Q: A glutamate on one of this target's helices faces two arginines and a tyrosine from the binder. What are the two proteins?

A: The target is a DNA primase/nucleoside triphosphatase C-terminal domain-containing protein, possibly just one domain of it, and its partner is a helical 90-residue minibinder. Every structure and outcome here is computed, not measured.

Q: Take these as the starting sequences.

Target: MTKVPLDEFLCECVDRSPDHDGLALEELYGLYVSWCVLRETEPASDRAFRAGLGEAKINPVRRGRCPGLAMTGSASADYIVHRELPLVAL

Binder: SRRIERMREALPSLGKEDLLLGAIDIFREIRDMLRSGELSREEAMSLSQRMYNFAEEVLRRKAGSGLKELLKVLRRIARKYMELFERLAQ

The two are predicted to dock like this:
Amino acid sequence: MTKVPLDEFLCECVDRSPDHDGLALEELYGLYVSWCVLRETEPASDRAFRAGLGEAKINPVRRGRCPGLAMTGSASADYIVHRELPLVAL
Amino acid sequence: SRRIERMREALPSLGKEDLLLGAIDIFREIRDMLRSGELSREEAMSLSQRMYNFAEEVLRRKAGSGLKELLKVLRRIARKYMELFERLAQ
């Protein structure tokens, strides 16, 4: 089993939407981190995650965005809130 | 407020994942009312708790796969906003 369960993440959290402007790598990683938190697993590093995306042929094209991808699933709601609100110290 | 009540009344008609987005919209409205002075901190906290309890009830009635994860996300959303509301007076 790979350290980055990318297929499962993409299946649960990302829709293919040809009309969508796409997602930046930063957005994809943030969404992945939210997904990991909800599963109570430790996320892989940004570098390892990006390498996995490259193997899956998900790469930014223009303006740093991976075209045709949209967020979905419960992790996207978690990501939206974390992005919008500042982190609170523990 | 009548706007928040309309938003609450719409929650049961939403799909499970859209319900999470609907809850976020309700918390955003509470935030805006707190910022404008339409709600005190105590009122915002009380209303937030009631909206969370209602959203949880709606999710449980929809029963299905992924309920545990959806409840975890809803709880995380509510916690983040309520922490924000407690700190806005600082």
């Amino acid at each position: 089993m790979t350290k980055v369960p990318l297929d499962e993440f993409l299946c649960e959290c990302v829709d293919r939407s040809p009309d969508h402007d796409g997602l930046a790598l930063e957005e994809l990683y943030g969404l992945y981190v939210s997904w990991c938190v909800l599963r109570e697993t430790e996320p892989a590093s940004d570098r390892a995650f990006r390498a996995g995306l490259g193997e899956a042929k998900i790469n930014p094209v223009r303006r740093g965005r991976c075209p045709g991808l949209a967020m979905t699933g419960s992790a996207s709601a978690d990501y939206i809130v974390h992005r919008e609100l500042p982190l609170v110290a523990l | 407020s009548r706007r928040i009540e309309r938003m609450r009344e719409a929650l049961p008609s939403l799909g499970k994942e859209d319900l999470l987005l609907g809850a976020i919209d309700i918390f955003r409205e509470i935030r805006d009312m707190l910022r404008s002075g339409e709600l005190s901190r105590e009122e915002a906290m009380s209303l937030s708790q009631r909206m969370y309890n209602f959203a949880e009830e709606v999710l449980r009635r929809k029963a299905g796969s992924g309920l545990k994860e959806l409840l975890k996300v809803l709880r995380r959303i509510a916690r983040k906003y309520m922490e924000l509301f407690e700190r806005l007076a600082q």

Would alanine in place of Leu70, on the binder's fourth helix, be a step backward?

A: No, a large predicted step forward, and this design becomes the baseline. Either side chain only grazes target Ser74. Binder Glu69 loses its hydrogen bond to that serine, while binder Val73 gains packing on target Ala77 and binder Lys80 on target Leu85. Removing bulk may let the helix settle more snugly.

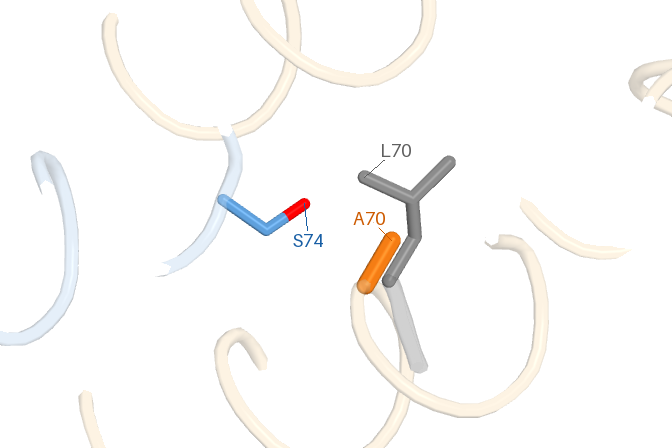
Alanine in place of binder Leu70 near target Ser74, with the old side chain gray, the new one orange and the target blue. Here and below, any dashes link polar atoms that lie close in one sampled model; the text goes by what most predictions agree on, which may be fewer bonds.

Q: Is proline in place of Arg28, on the second helix, tolerated without loss of affinity?

A: No, predicted affinity falls sharply. The arginine forms a salt bridge with target Glu84, and with proline no reliable pose emerges. Proline both removes the charge and tends to break helices, so either could be responsible.

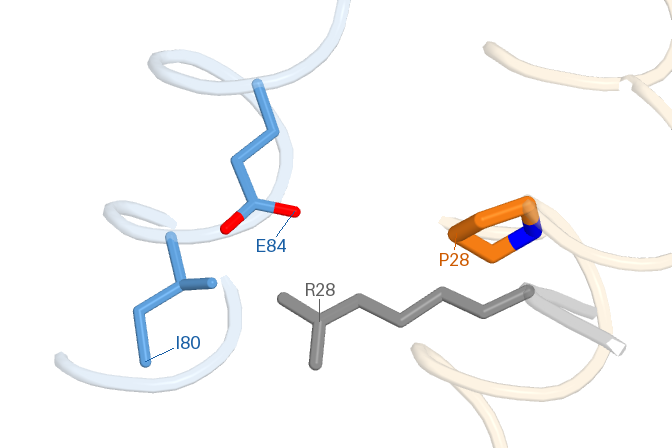
Proline in place of binder Arg28, with target Ile80 and Glu84.

Q: Is tyrosine in place of Arg76, on the fourth helix, harmful or helpful?

A: Very harmful, by prediction. The arginine pairs with target Asp78 and rests on target Leu90. Tyrosine instead lies against target Val81 and hydrogen-bonds to target His82, while binder Tyr81 and Glu83 lose packing. A neutral ring apparently cannot make up for the salt bridge.

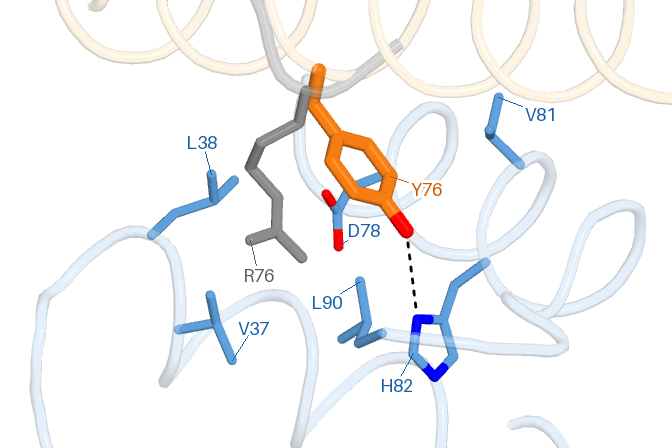
Tyrosine in place of binder Arg76, with target Val37, Leu38, Asp78, Val81, His82 and Leu90.

Q: Would glutamine in place of Glu17, on the second helix, set the binder back?

A: Yes, modelled binding worsens. Glutamine keeps the packing on target Gly73 and adds hydrogen bonds to its backbone and to target Thr72, so the contacts do not explain the decline.

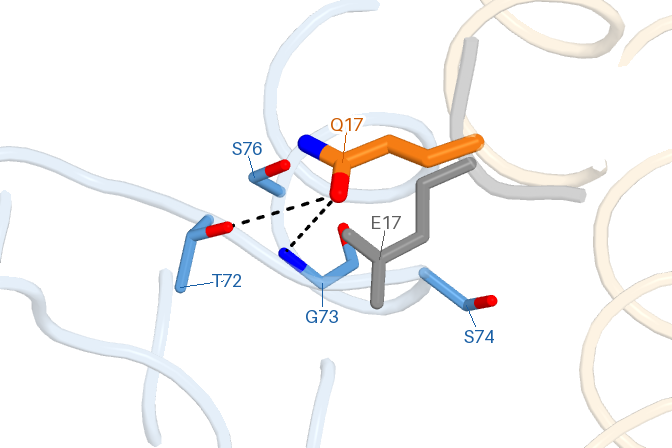
Glutamine in place of binder Glu17, with target Thr72, Gly73, Ser74 and Ser76.

Q: Does affinity hold with lysine in place of Leu20, a turn along that helix?

A: No, much of the predicted affinity is lost. Leucine covers target Ser74 and Ala77, whereas the lysine design has no dependable pose. These small residues probably offer a buried positive charge little compensation.

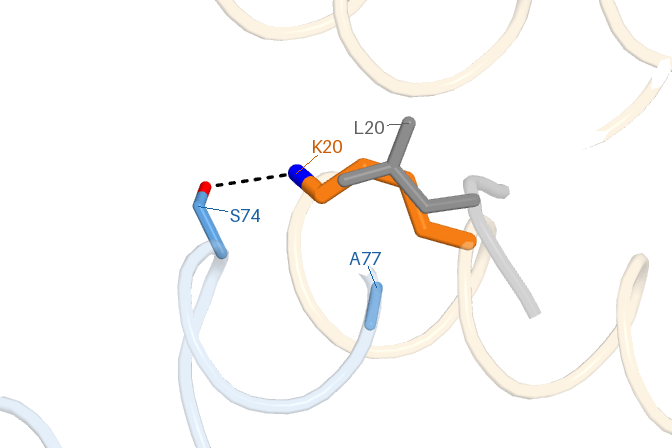
Lysine in place of binder Leu20, with target Ser74 and Ala77.

Q: Does alanine in place of Ser46 help or harm?

A: Neither, the predictions suggest, and serine stays. This position on the third helix makes no lasting contact with the target in either form.

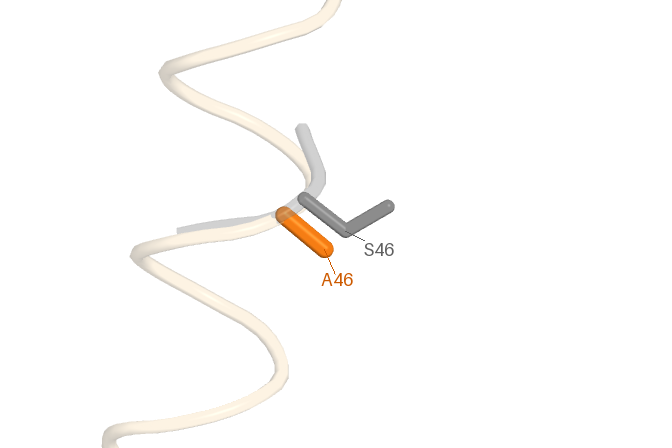
Alanine in place of binder Ser46, with no target residue close enough to draw.

Q: Would phenylalanine in place of Tyr81, on the fourth helix, be a step backward?

A: Yes, a large one in the model. The tyrosine packs against target Val81 and Leu85 and hydrogen-bonds to target Glu84. Phenylalanine lacks only the hydroxyl, yet leaves the pose uncertain, which suggests that this hydrogen bond helps anchor the binder.

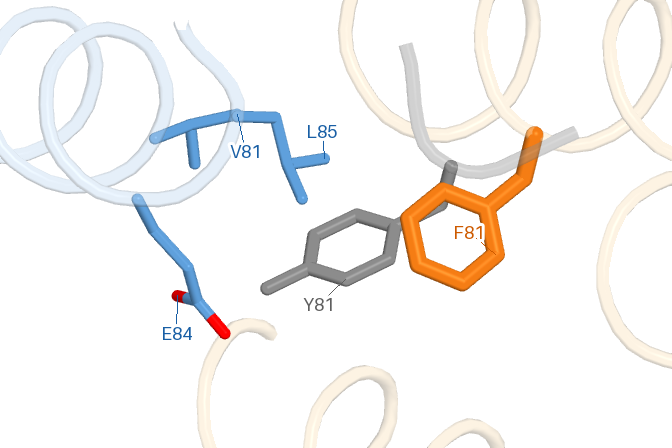
Phenylalanine in place of binder Tyr81, laid onto the earlier design's pose, with target Val81, Glu84 and Leu85.

Q: Is tyrosine in place of Ile77, a turn earlier, tolerated?

A: No, computed affinity drops steeply. Isoleucine sits against target Val81, and tyrosine yields no convincing pose. Its rigid ring may be too bulky for the space.

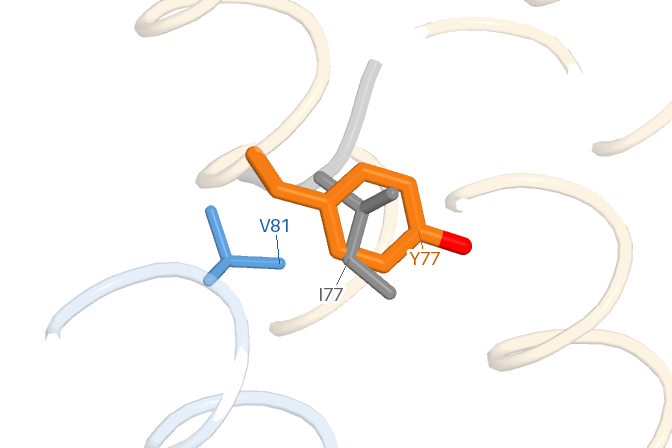
Tyrosine in place of binder Ile77, with target Val81.

Q: Is methionine in place of Ile77 harmful or helpful?

A: Helpful, by prediction, and it joins Ala70 in the baseline. Methionine still rests on target Val81. Binder Ile24 now reaches target Ile80 and binder Arg76 reaches target Val37, though binder Lys80 lets go of target Leu85. A flexible, unbranched side chain plausibly lets its neighbors fit better.

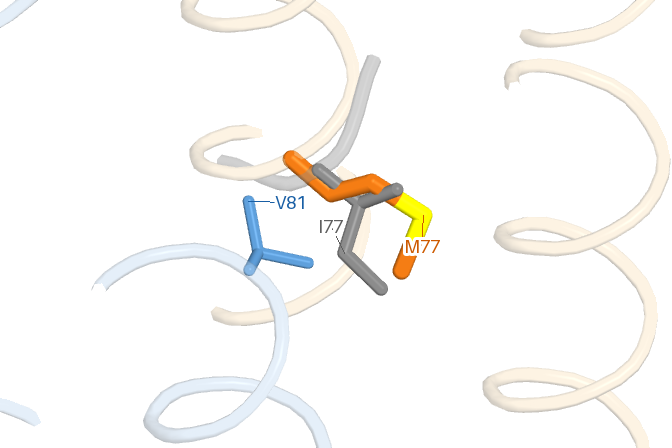
Methionine in place of binder Ile77, with target Val81.

Q: Would histidine in place of Leu21, on the second helix, lose ground?

A: No, predicted binding more or less stands still, so leucine remains. Leucine only brushes target Ala77 and Ile80. Histidine packs on that alanine, and binder Glu17 gains hydrogen bonds to target Thr72 and Gly73, with no evident benefit.

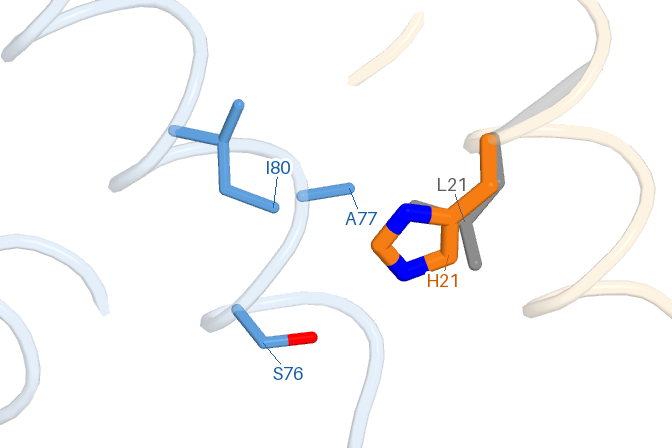
Histidine in place of binder Leu21, with target Ser76, Ala77 and Ile80.

Q: Can the fourth helix take isoleucine in place of Glu69 without losing affinity?

A: Yes, expected affinity is about unchanged, and the baseline keeps glutamate. Isoleucine turns a glancing touch on target Leu38 into real packing. Binder Lys80 regains target Leu85 and binder Arg87 meets target Leu90, but binder Arg76 leaves target Val37. The shifts may offset one another.

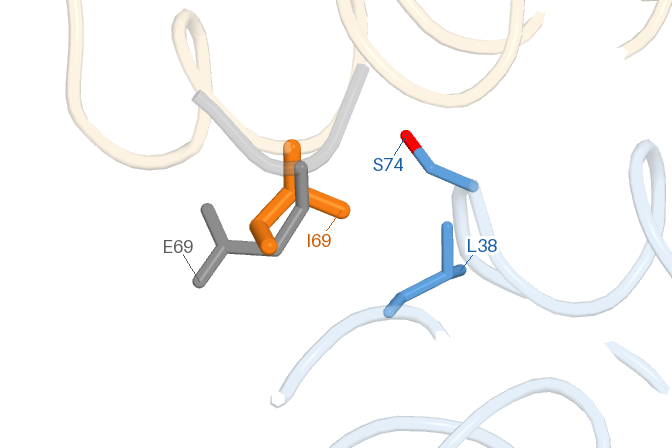
Isoleucine in place of binder Glu69, with target Leu38 and Ser74.

Q: Is methionine in place of Lys80, further along that helix, helpful or harmful?

A: Strongly harmful, according to the model. Lysine lies on target Val81 and hydrogen-bonds to target His82. Methionine packs on both, plus target Leu85, but loses the hydrogen bond, which binder Arg76 takes up. Binder Lys72 also loses its hold on target Val37 and Leu38. The position seems to suit a long chain with a polar tip.

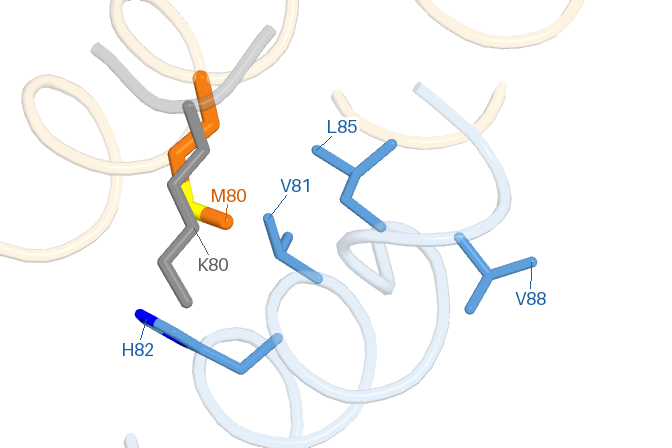
Methionine in place of binder Lys80, with target Val81, His82, Leu85 and Val88.

Q: Would methionine in place of Glu83, another turn on, be a step backward?

A: Yes, predicted binding worsens greatly. Methionine keeps the contact with target Val88 and adds target Leu90, and binder Glu69 meets target Ser74. However, binder Lys72 again parts from target Val37 and Leu38. A gain at one end of the helix may unseat the other.

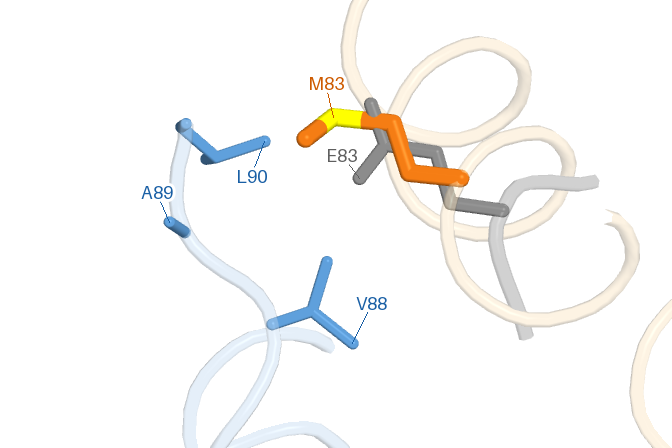
Methionine in place of binder Glu83, with target Val88, Ala89 and Leu90.

Q: Is phenylalanine in place of Leu21 tolerated?

A: No, the computed loss of affinity is large. The ring presses on target Ile80, which leucine only skims. Binder Glu17 and Glu69 gain contacts, but binder Lys72 comes away from target Val37 and Leu38, and binder Glu83 from target Val88. Since the smaller histidine ring is neutral in effect, this one may nudge the binder out of position.

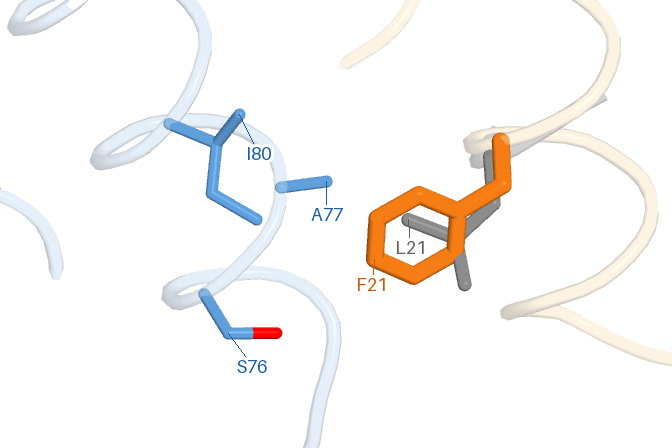
Phenylalanine in place of binder Leu21, with target Ser76, Ala77 and Ile80.

Q: Does threonine in place of Leu20 harm or help?

A: It does substantial predicted harm. Leucine's packing on target Ser74 and Ala77 gives way to an uncertain pose. Threonine is short, polar and less suited to a helix, so it probably cannot fill this spot.

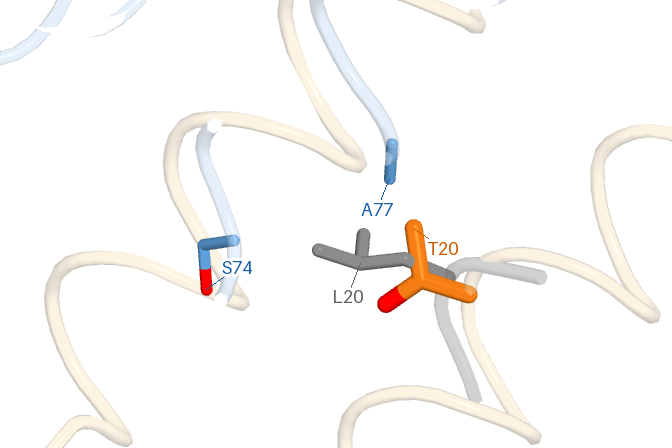
Threonine in place of binder Leu20, with target Ser74 and Ala77.

Q: Would serine in place of Glu17 be a setback?

A: No, more like standing still in the predictions, and glutamate stays. Serine still touches target Gly73 and adds a hydrogen bond to the backbone of target Ser74. The negative charge therefore looks dispensable, and losing it is unlikely to explain glutamine's result alone.

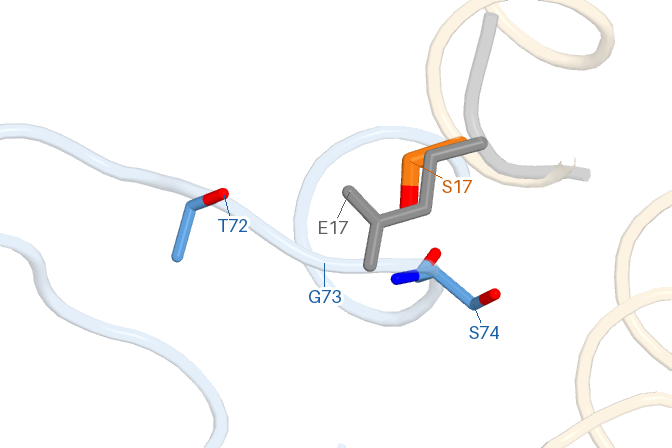
Serine in place of binder Glu17, with target Thr72, Gly73 and Ser74.

Q: Does affinity survive tyrosine in place of Leu20?

A: No, modelled affinity falls a long way. Tyrosine covers the same target Ser74 and Ala77, while binder Lys72 moves its backbone hydrogen bond from target Val37 to Leu38. That shift hints that the larger ring alters how the binder sits.

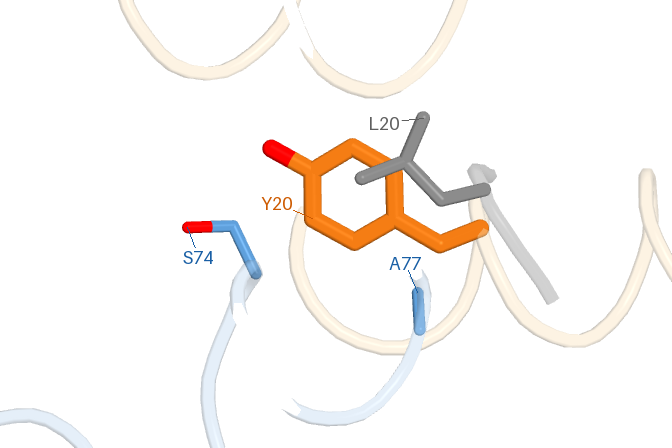
Tyrosine in place of binder Leu20, with target Ser74 and Ala77.

Q: Is methionine in place of Leu20 harmful or helpful?

A: Harmful in the model, though less so than the other replacements here. It keeps the packing on target Ser74 and Ala77, and binder Lys80 regains target Leu85. A nonpolar chain of similar size comes closest, but leucine's branched shape seems to fit better.

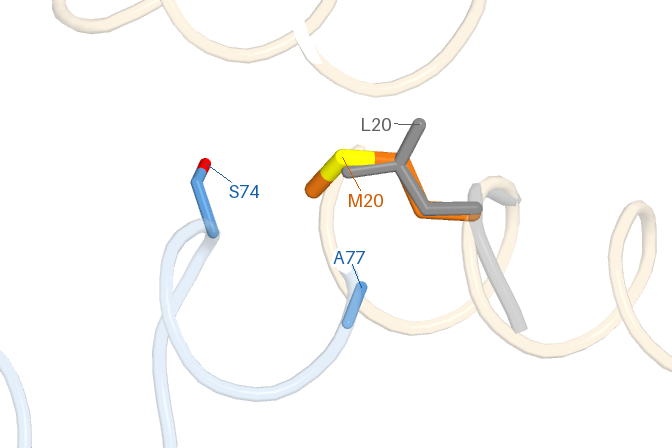
Methionine in place of binder Leu20, with target Ser74 and Ala77.

Q: Would tyrosine in place of Glu83 be a step backward?

A: No, predicted binding stays about level, and the change is not kept. Both side chains rest on target Val88, with nothing else shifting. Methionine's penalty here is thus probably not just a matter of lost charge.

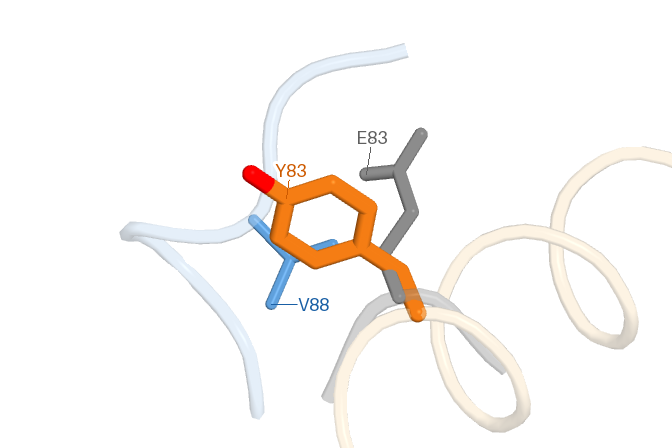
Tyrosine in place of binder Glu83, with target Val88.

Q: Which design is best overall?

A: The one with alanine in place of Leu70 and methionine in place of Ile77. It is predicted to bind far better than the start, with a confidently modelled interface.

Its sequence: SRRIERMREALPSLGKEDLLLGAIDIFREIRDMLRSGELSREEAMSLSQRMYNFAEEVLRRKAGSGLKEALKVLRRMARKYMELFERLAQ

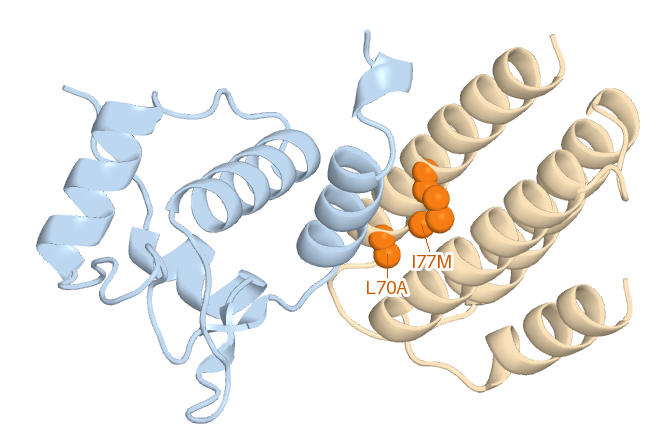
The whole final complex, with the target pale blue, the binder pale orange and the side chains that differ from the start as orange spheres.

Q: What does this target want from a binder?

A: The predictions favor a close nonpolar fit along the target helix bearing Ser74, Ala77 and Val81. On the binder, that means leucine at 20, flexible methionine at 77 and small alanine at 70, alongside Ile24 and Val73, which are never varied.

Around that core they favor specific polar partners. Binder Arg28 and the hydroxyl of binder Tyr81 meet target Glu84, binder Arg76 pairs with target Asp78, and binder Lys80 reaches target His82. Binder Arg31 and Lys72, also never varied, form salt bridges with target Glu84 and Glu40 respectively, and several of the poorest designs loosen that lysine's hold on target Val37 and Leu38.

They disfavor proline at binder position 28, tyrosine at 20, 76 or 77, phenylalanine at 21 or 81, short or charged residues at 20, methionine at 20, 80 or 83, and glutamine at 17. Extra contacts alone are a poor guide, since predicted binding improves here through changes that appear to let neighboring residues fit better.